Residue replacements in a nanobody against a bacterial DUF3850 protein

The target was a bacterial DUF3850 domain-containing protein.

Target sequence: MSFGITKTIPADEGMERVDGLYDGSVQEFEFHMAGQPSKLQVGDYVYTIFQHHIRGRLKIKEFKGGATNPKSGKPRTLVYVEAPGDKLAEPIPRKGHQGTRYYDGADWPA

Starting nanobody, numbered sequentially along its chain: QVQLVESGGGLVQPGGSLRLSCAASGFQFDVFSMNWYRQVPGQGLEWVTSISVLDSTFYADSVKGRFTVSRDNPKSTVSLQMNSLKPEDTGVYYCMARFPFDDEDAHWGQGTQVTVSS

All structures and changes in binding described here were predicted by computation, and none was observed experimentally.

The first variant put isoleucine in place of Val31, a CDR1 residue that rested against the target's Ala67 and Leu78. The calculation strongly disfavored it, so the starting design remained the reference, the best design so far. Isoleucine kept both contacts and added packing and a backbone hydrogen bond with target His32, but the binder's Gln28 and Phe99 each lost a contact with target Thr68. The extra bulk may have displaced the neighboring loops.

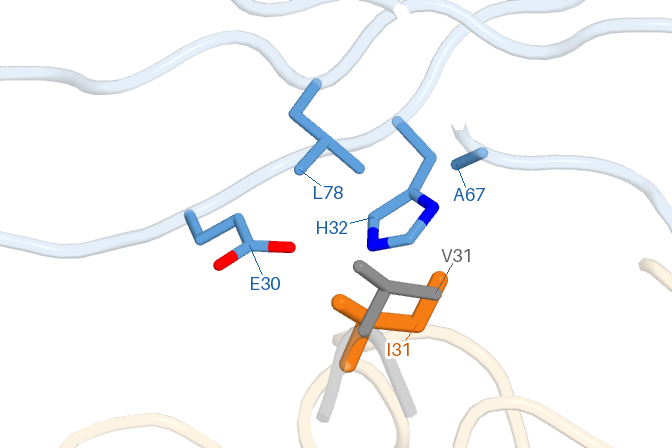
Isoleucine (orange) in place of Val31 (gray), with target Glu30, His32, Ala67 and Leu78 in blue. In every panel, a dashed line is a polar contact in that particular model; a bond that most other predictions lack is treated as absent in the text.

Aspartate was next tried in place of Ser50, a CDR2 residue hydrogen-bonded to target Arg17. This variant was superior by the score and became the reference. Asp50 packed against Arg17 and formed a salt bridge with it, while binder Leu54 and Asp61 gained backbone hydrogen bonds to target Glu30 and Glu16, respectively. Pairing with the arginine probably outweighed repulsion from the target's nearby Glu13.

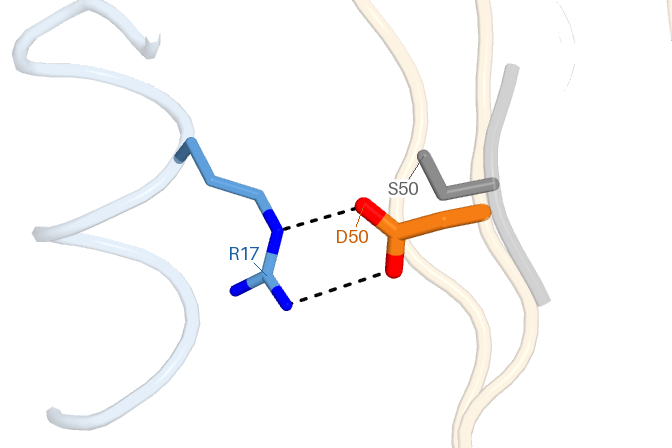
Aspartate in place of Ser50, beside target Arg17.

With Asp50 carried forward, threonine went in place of Gln28 in CDR1. The glutamine had touched target Ala67 and hydrogen-bonded to the backbone of Gly66 and Thr68. The modelled interaction became much weaker. Threonine made no lasting contact with the target, probably because its short, branched side chain could not reach as far as the glutamine amide.

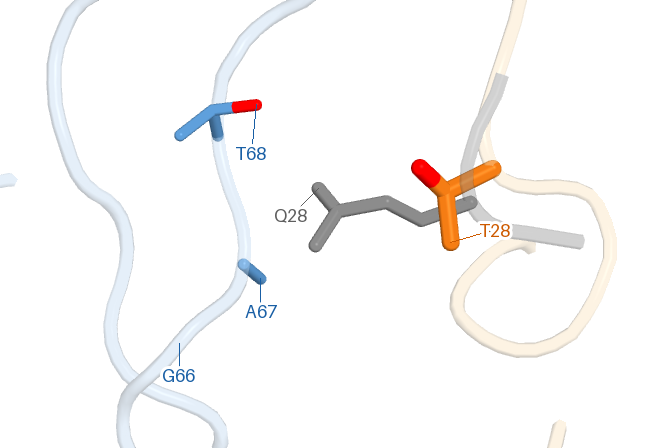
Threonine in place of Gln28, with target Gly66, Ala67 and Thr68.

Another variant had tyrosine in place of Phe58, whose ring extended from CDR2 to lie against target Arg17, Gly20, Leu21, Val26 and Phe29. The replacement was predicted to be very damaging. Tyrosine retained only the Arg17 contact, and binder Trp47 and Ser52 lost contacts too. This largely nonpolar patch may have offered the added hydroxyl neither room nor a hydrogen-bonding partner.

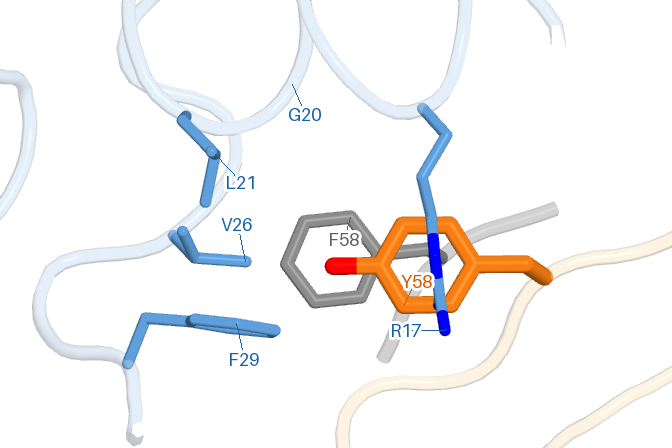
Tyrosine in place of Phe58, with target Arg17, Gly20, Leu21, Val26 and Phe29.

In CDR3, methionine was tried in place of Phe101, which touched target Ile9, Pro10, Glu13, Arg17, Phe29 and Phe31. By the model, this variant was about as likely to bind as the reference, and it was not adopted. Methionine kept all those partners except Glu13, suggesting that a flexible hydrophobic chain could stand in for the ring.

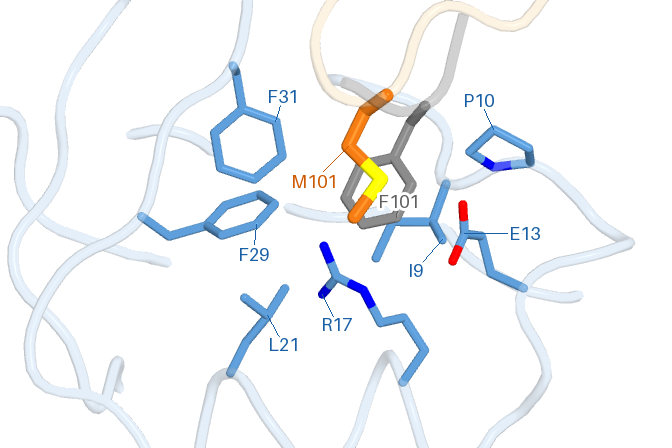
Methionine in place of Phe101, with target Ile9, Pro10, Arg17, Phe29 and Phe31.

Phenylalanine then went in place of Ser52, a CDR2 residue that touched target Phe29 and hydrogen-bonded to Glu30. The calculation had no clear preference, and the serine stayed. The ring packed against target Arg17, Phe29 and Glu30, but the hydrogen bond disappeared, as did one from binder Ser56 to the backbone of target Glu28. Added packing seems to have roughly balanced the lost polar contacts.

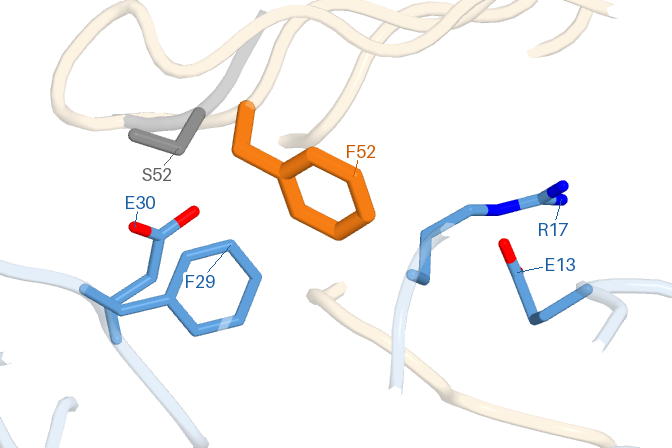
Phenylalanine in place of Ser52, with target Arg17, Phe29 and Glu30.

The next variant carried glycine in place of Arg98, which formed a salt bridge from CDR3 to target Glu13. It was inferior by the score. Glycine had no stable contact with the target, and losing the charge pair was the likely cost, perhaps together with greater loop flexibility. A new salt bridge between binder Asp102 and target Arg76 did not make up the difference.

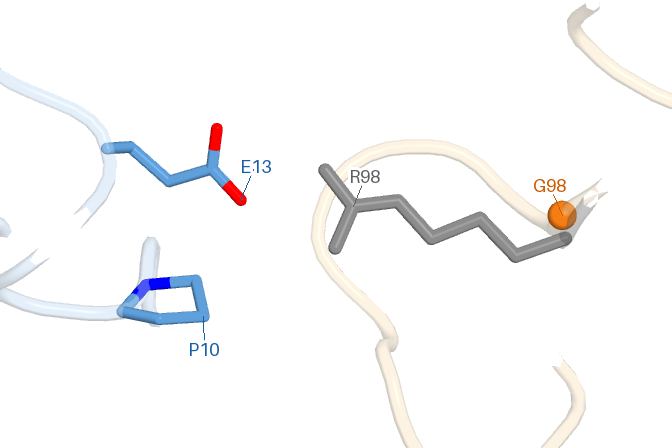
Glycine in place of Arg98, with target Pro10 and Glu13.

Arginine was tested in place of Val53 in CDR2. The valine lay against target Glu30 and Leu78 and made a backbone hydrogen bond to Glu30. By the model, this variant was far less likely to bind. It could not be placed reliably on the target, so no contacts could explain the result. A long, charged side chain may simply have been too large for the site, despite the neighboring glutamate.

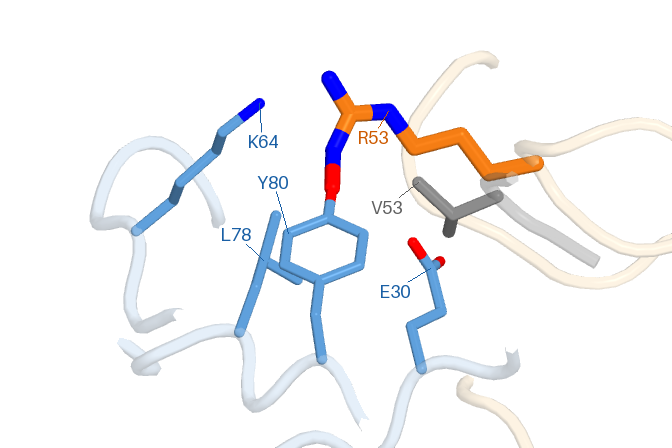
Arginine in place of Val53, with target Glu30, Lys64, Leu78 and Tyr80.

Valine was then put in place of Gln28, the CDR1 residue that touched target Ala67 and bonded to the backbone on either side of it. The calculation disfavored this variant. Valine, whose side chain cannot form hydrogen bonds, found no consistent partner. Although binder Val31 and Phe32 gained contacts with target His32, these apparently did not compensate for the missing amide.

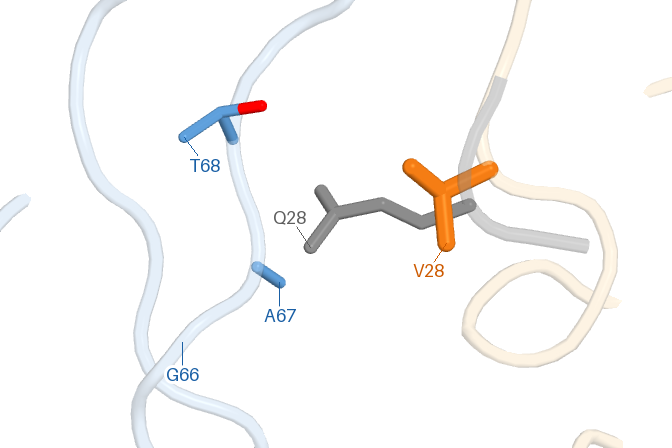
Valine in place of Gln28, with target Gly66, Ala67 and Thr68.

Back in CDR2, asparagine went in place of Phe58, which covered target Arg17, Gly20, Leu21, Val26 and Phe29. The variant was far inferior by the score, and its position on the target was uncertain. A small polar amide would probably cover this patch poorly. Together with the tyrosine result, this suggested a need for a sizable, wholly nonpolar side chain.

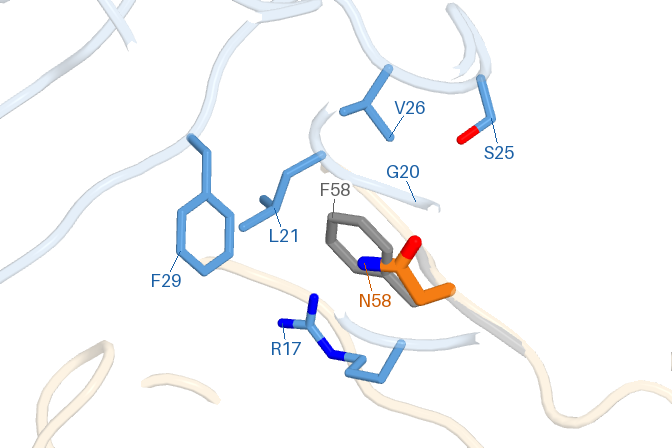
Asparagine in place of Phe58, overlaid on the reference pose, with target Arg17, Gly20, Leu21, Val26 and Phe29.

Proline was tried in place of Val53, the CDR2 residue that contacted target Leu78 and Glu30 and bonded to the latter through the backbone. The modelled interaction weakened greatly. Proline still touched Glu30 but lost Leu78 and the hydrogen bond, and binder Ser52 and Leu54 also lost their bonds to Glu30. Proline lacks a backbone amide hydrogen and restricts loop shape, either of which could have upset this pairing.

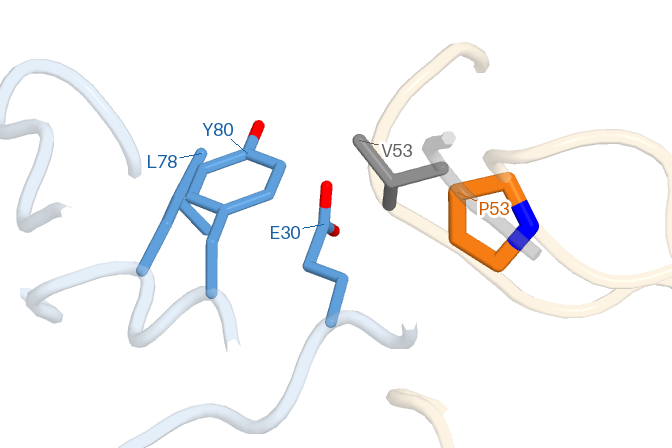
Proline in place of Val53, with target Glu30, Leu78 and Tyr80.

The next replacement was tyrosine in place of Phe101, the CDR3 ring set among target Ile9, Pro10, Glu13, Arg17, Phe29 and Phe31. It was predicted to be advantageous and joined Asp50 in the reference. Tyrosine left those partners and lay against target Asn69 in a rearranged interface. Binder Val31 and Phe32 gained contacts with target His32, and binder Ser33 hydrogen-bonded to target Glu30. The benefit may have come from this wider rearrangement, since the tyrosine's own contacts did not explain it.

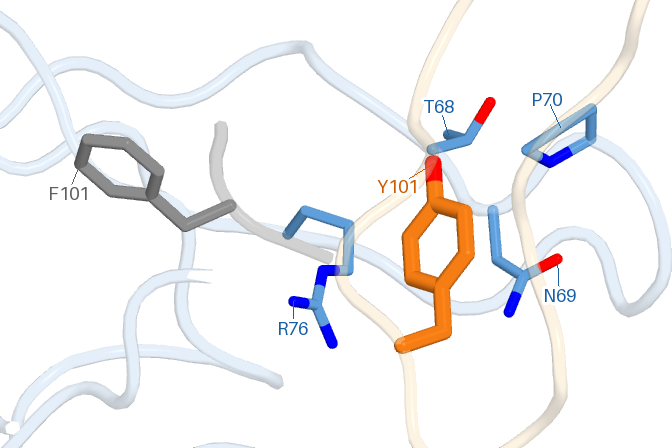
Tyrosine in place of Phe101, with the previous binder overlaid on the new pose beside target Thr68, Asn69, Pro70 and Arg76.

On this new reference, tyrosine went in place of Gln28, which still hydrogen-bonded from CDR1 to target Gly66 and Thr68. The model judged the variant less likely to bind. Tyrosine did not settle against the target. With threonine, valine and now a large ring all failing to make contact, glutamine's combination of reach, flexibility and hydrogen bonding appeared to suit this stretch of backbone.

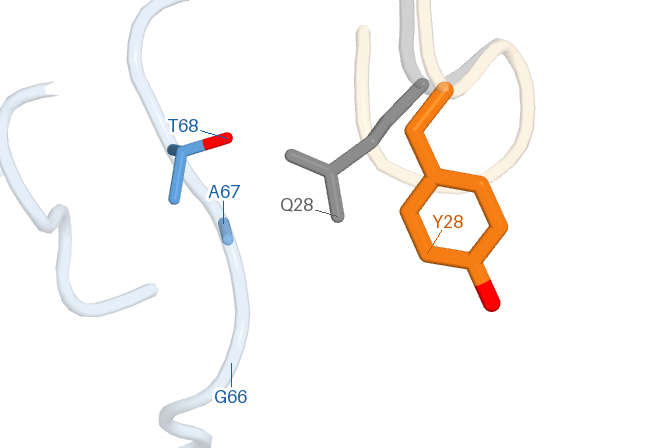
Tyrosine in place of Gln28, with target Gly66, Ala67 and Thr68.

Arginine was next put in place of Leu54, a CDR2 residue lying against target Glu28, Phe29 and Tyr80. The modelled interaction grew stronger, and the reference now carried Asp50, Arg54 and Tyr101. Arginine kept the packing with target Glu28 and Tyr80 and formed salt bridges with Glu28 and Glu62. Its long chain probably did part of the leucine's job, while attraction to the glutamates outweighed repulsion from target Lys61 and Lys64.

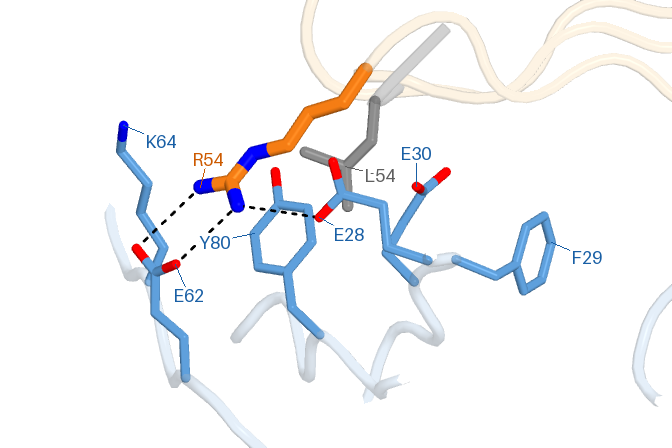
Arginine in place of Leu54, with target Glu28, Phe29, Glu62, Lys64 and Tyr80.

Asparagine was tested in place of Asp102, a CDR3 residue that only grazed target Gln98. The variant was about level by the score and was not kept. Asparagine made the same marginal contact, and binder Gln28 lost a hydrogen bond to target Thr68. The charge at position 102 seemed to matter little in this pose.

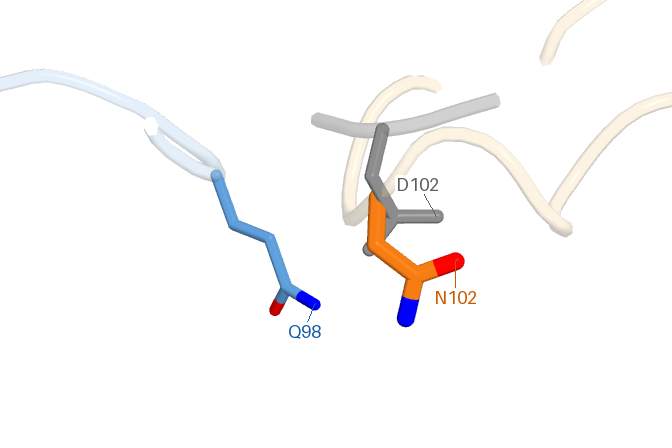
Asparagine in place of Asp102, near target Gln98.

In CDR1, isoleucine went in place of Phe32, which leaned on target His32. The replacement was predicted to be tolerated without benefit, leaving the reference unchanged. Isoleucine scarcely reached the histidine, and binder Phe99 lost contact with target Pro70. A new salt bridge from binder Asp103 to target Lys71 may have offset these losses.

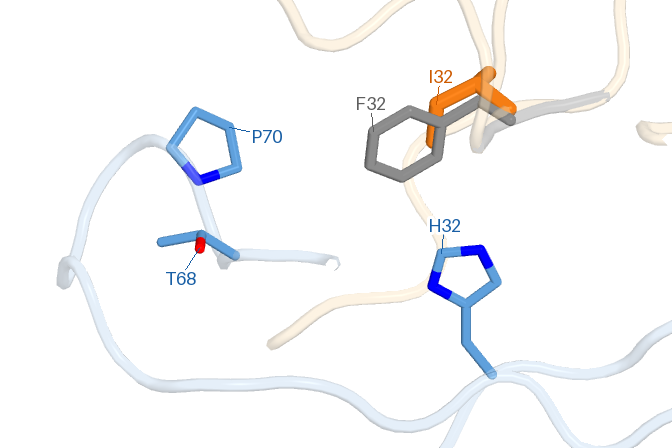
Isoleucine in place of Phe32, with target His32, Thr68 and Pro70.

Tyrosine was also tried in place of Phe32, the binder ring next to target His32. The modelled interaction was essentially unchanged, and phenylalanine was retained. Tyrosine kept that contact, reached target Pro70 and hydrogen-bonded to the backbone of Thr68. The new bond may only have repaid the cost of taking the hydroxyl out of water.

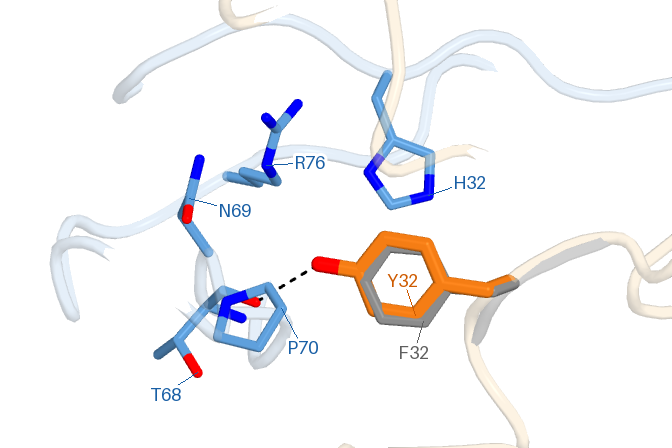
Tyrosine in place of Phe32, with target His32, Thr68 and Pro70.

Threonine went in place of Val53, which still packed from CDR2 against target Glu30 and Leu78 and made a backbone hydrogen bond to Glu30. The calculation neither favored nor disfavored it, so valine stayed. Threonine preserved the backbone bond and added hydrogen bonds to target Glu30 and Tyr80, but lost Leu78. Set beside arginine and proline, it suggested that compact shape and an ordinary backbone mattered more here than polarity.

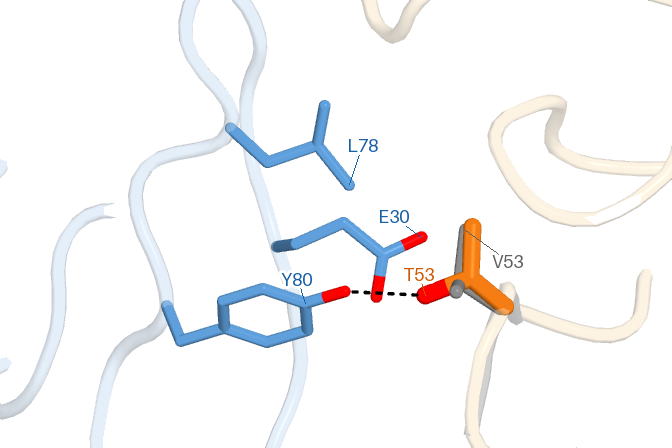
Threonine in place of Val53, with target Glu30, Leu78 and Tyr80.

The best design overall had aspartate in place of Ser50, arginine in place of Leu54 and tyrosine in place of Phe101. It was far superior to the starting nanobody by the score, and its interface was predicted with confidence.

Final sequence: QVQLVESGGGLVQPGGSLRLSCAASGFQFDVFSMNWYRQVPGQGLEWVTDISVRDSTFYADSVKGRFTVSRDNPKSTVSLQMNSLKPEDTGVYYCMARFPYDDEDAHWGQGTQVTVSS

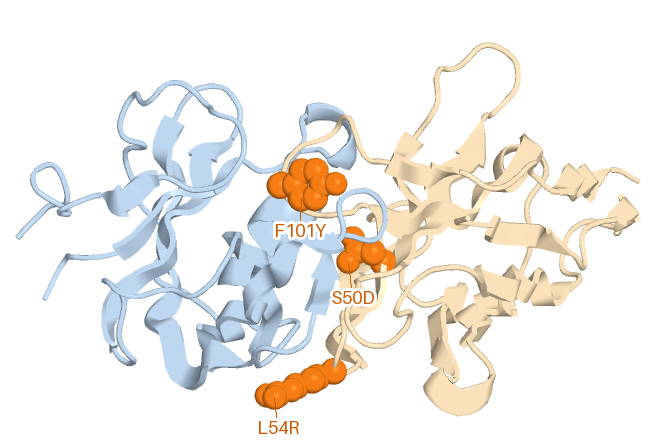
The final complex, with the target pale blue, the binder pale orange and the replaced side chains Asp50, Arg54 and Tyr101 as orange spheres.

Against this target, the predictions favored matching charges: aspartate at binder position 50 for target Arg17, arginine at 54 for Glu28 and Glu62, and arginine at 98 for Asp12 and Glu13. They also favored phenylalanine at 58 over the target's Leu21, Val26 and Phe29, glutamine at 28 to reach the backbone of Gly66 and Thr68, and a compact valine or threonine at 53 to keep the backbone bond to Glu30. Tyrosine was preferred at 101, possibly for its effect on the whole pose, while positions 32, 52 and 102 accepted the replacements tried without gain.

The predictions argued against enlarging binder Val31 to isoleucine, adding polarity at 58, placing proline or arginine at 53, and giving up Gln28 or Arg98. Chemical similarity alone was a poor guide, since tyrosine in place of phenylalanine was favored at 101 and strongly disfavored at 58.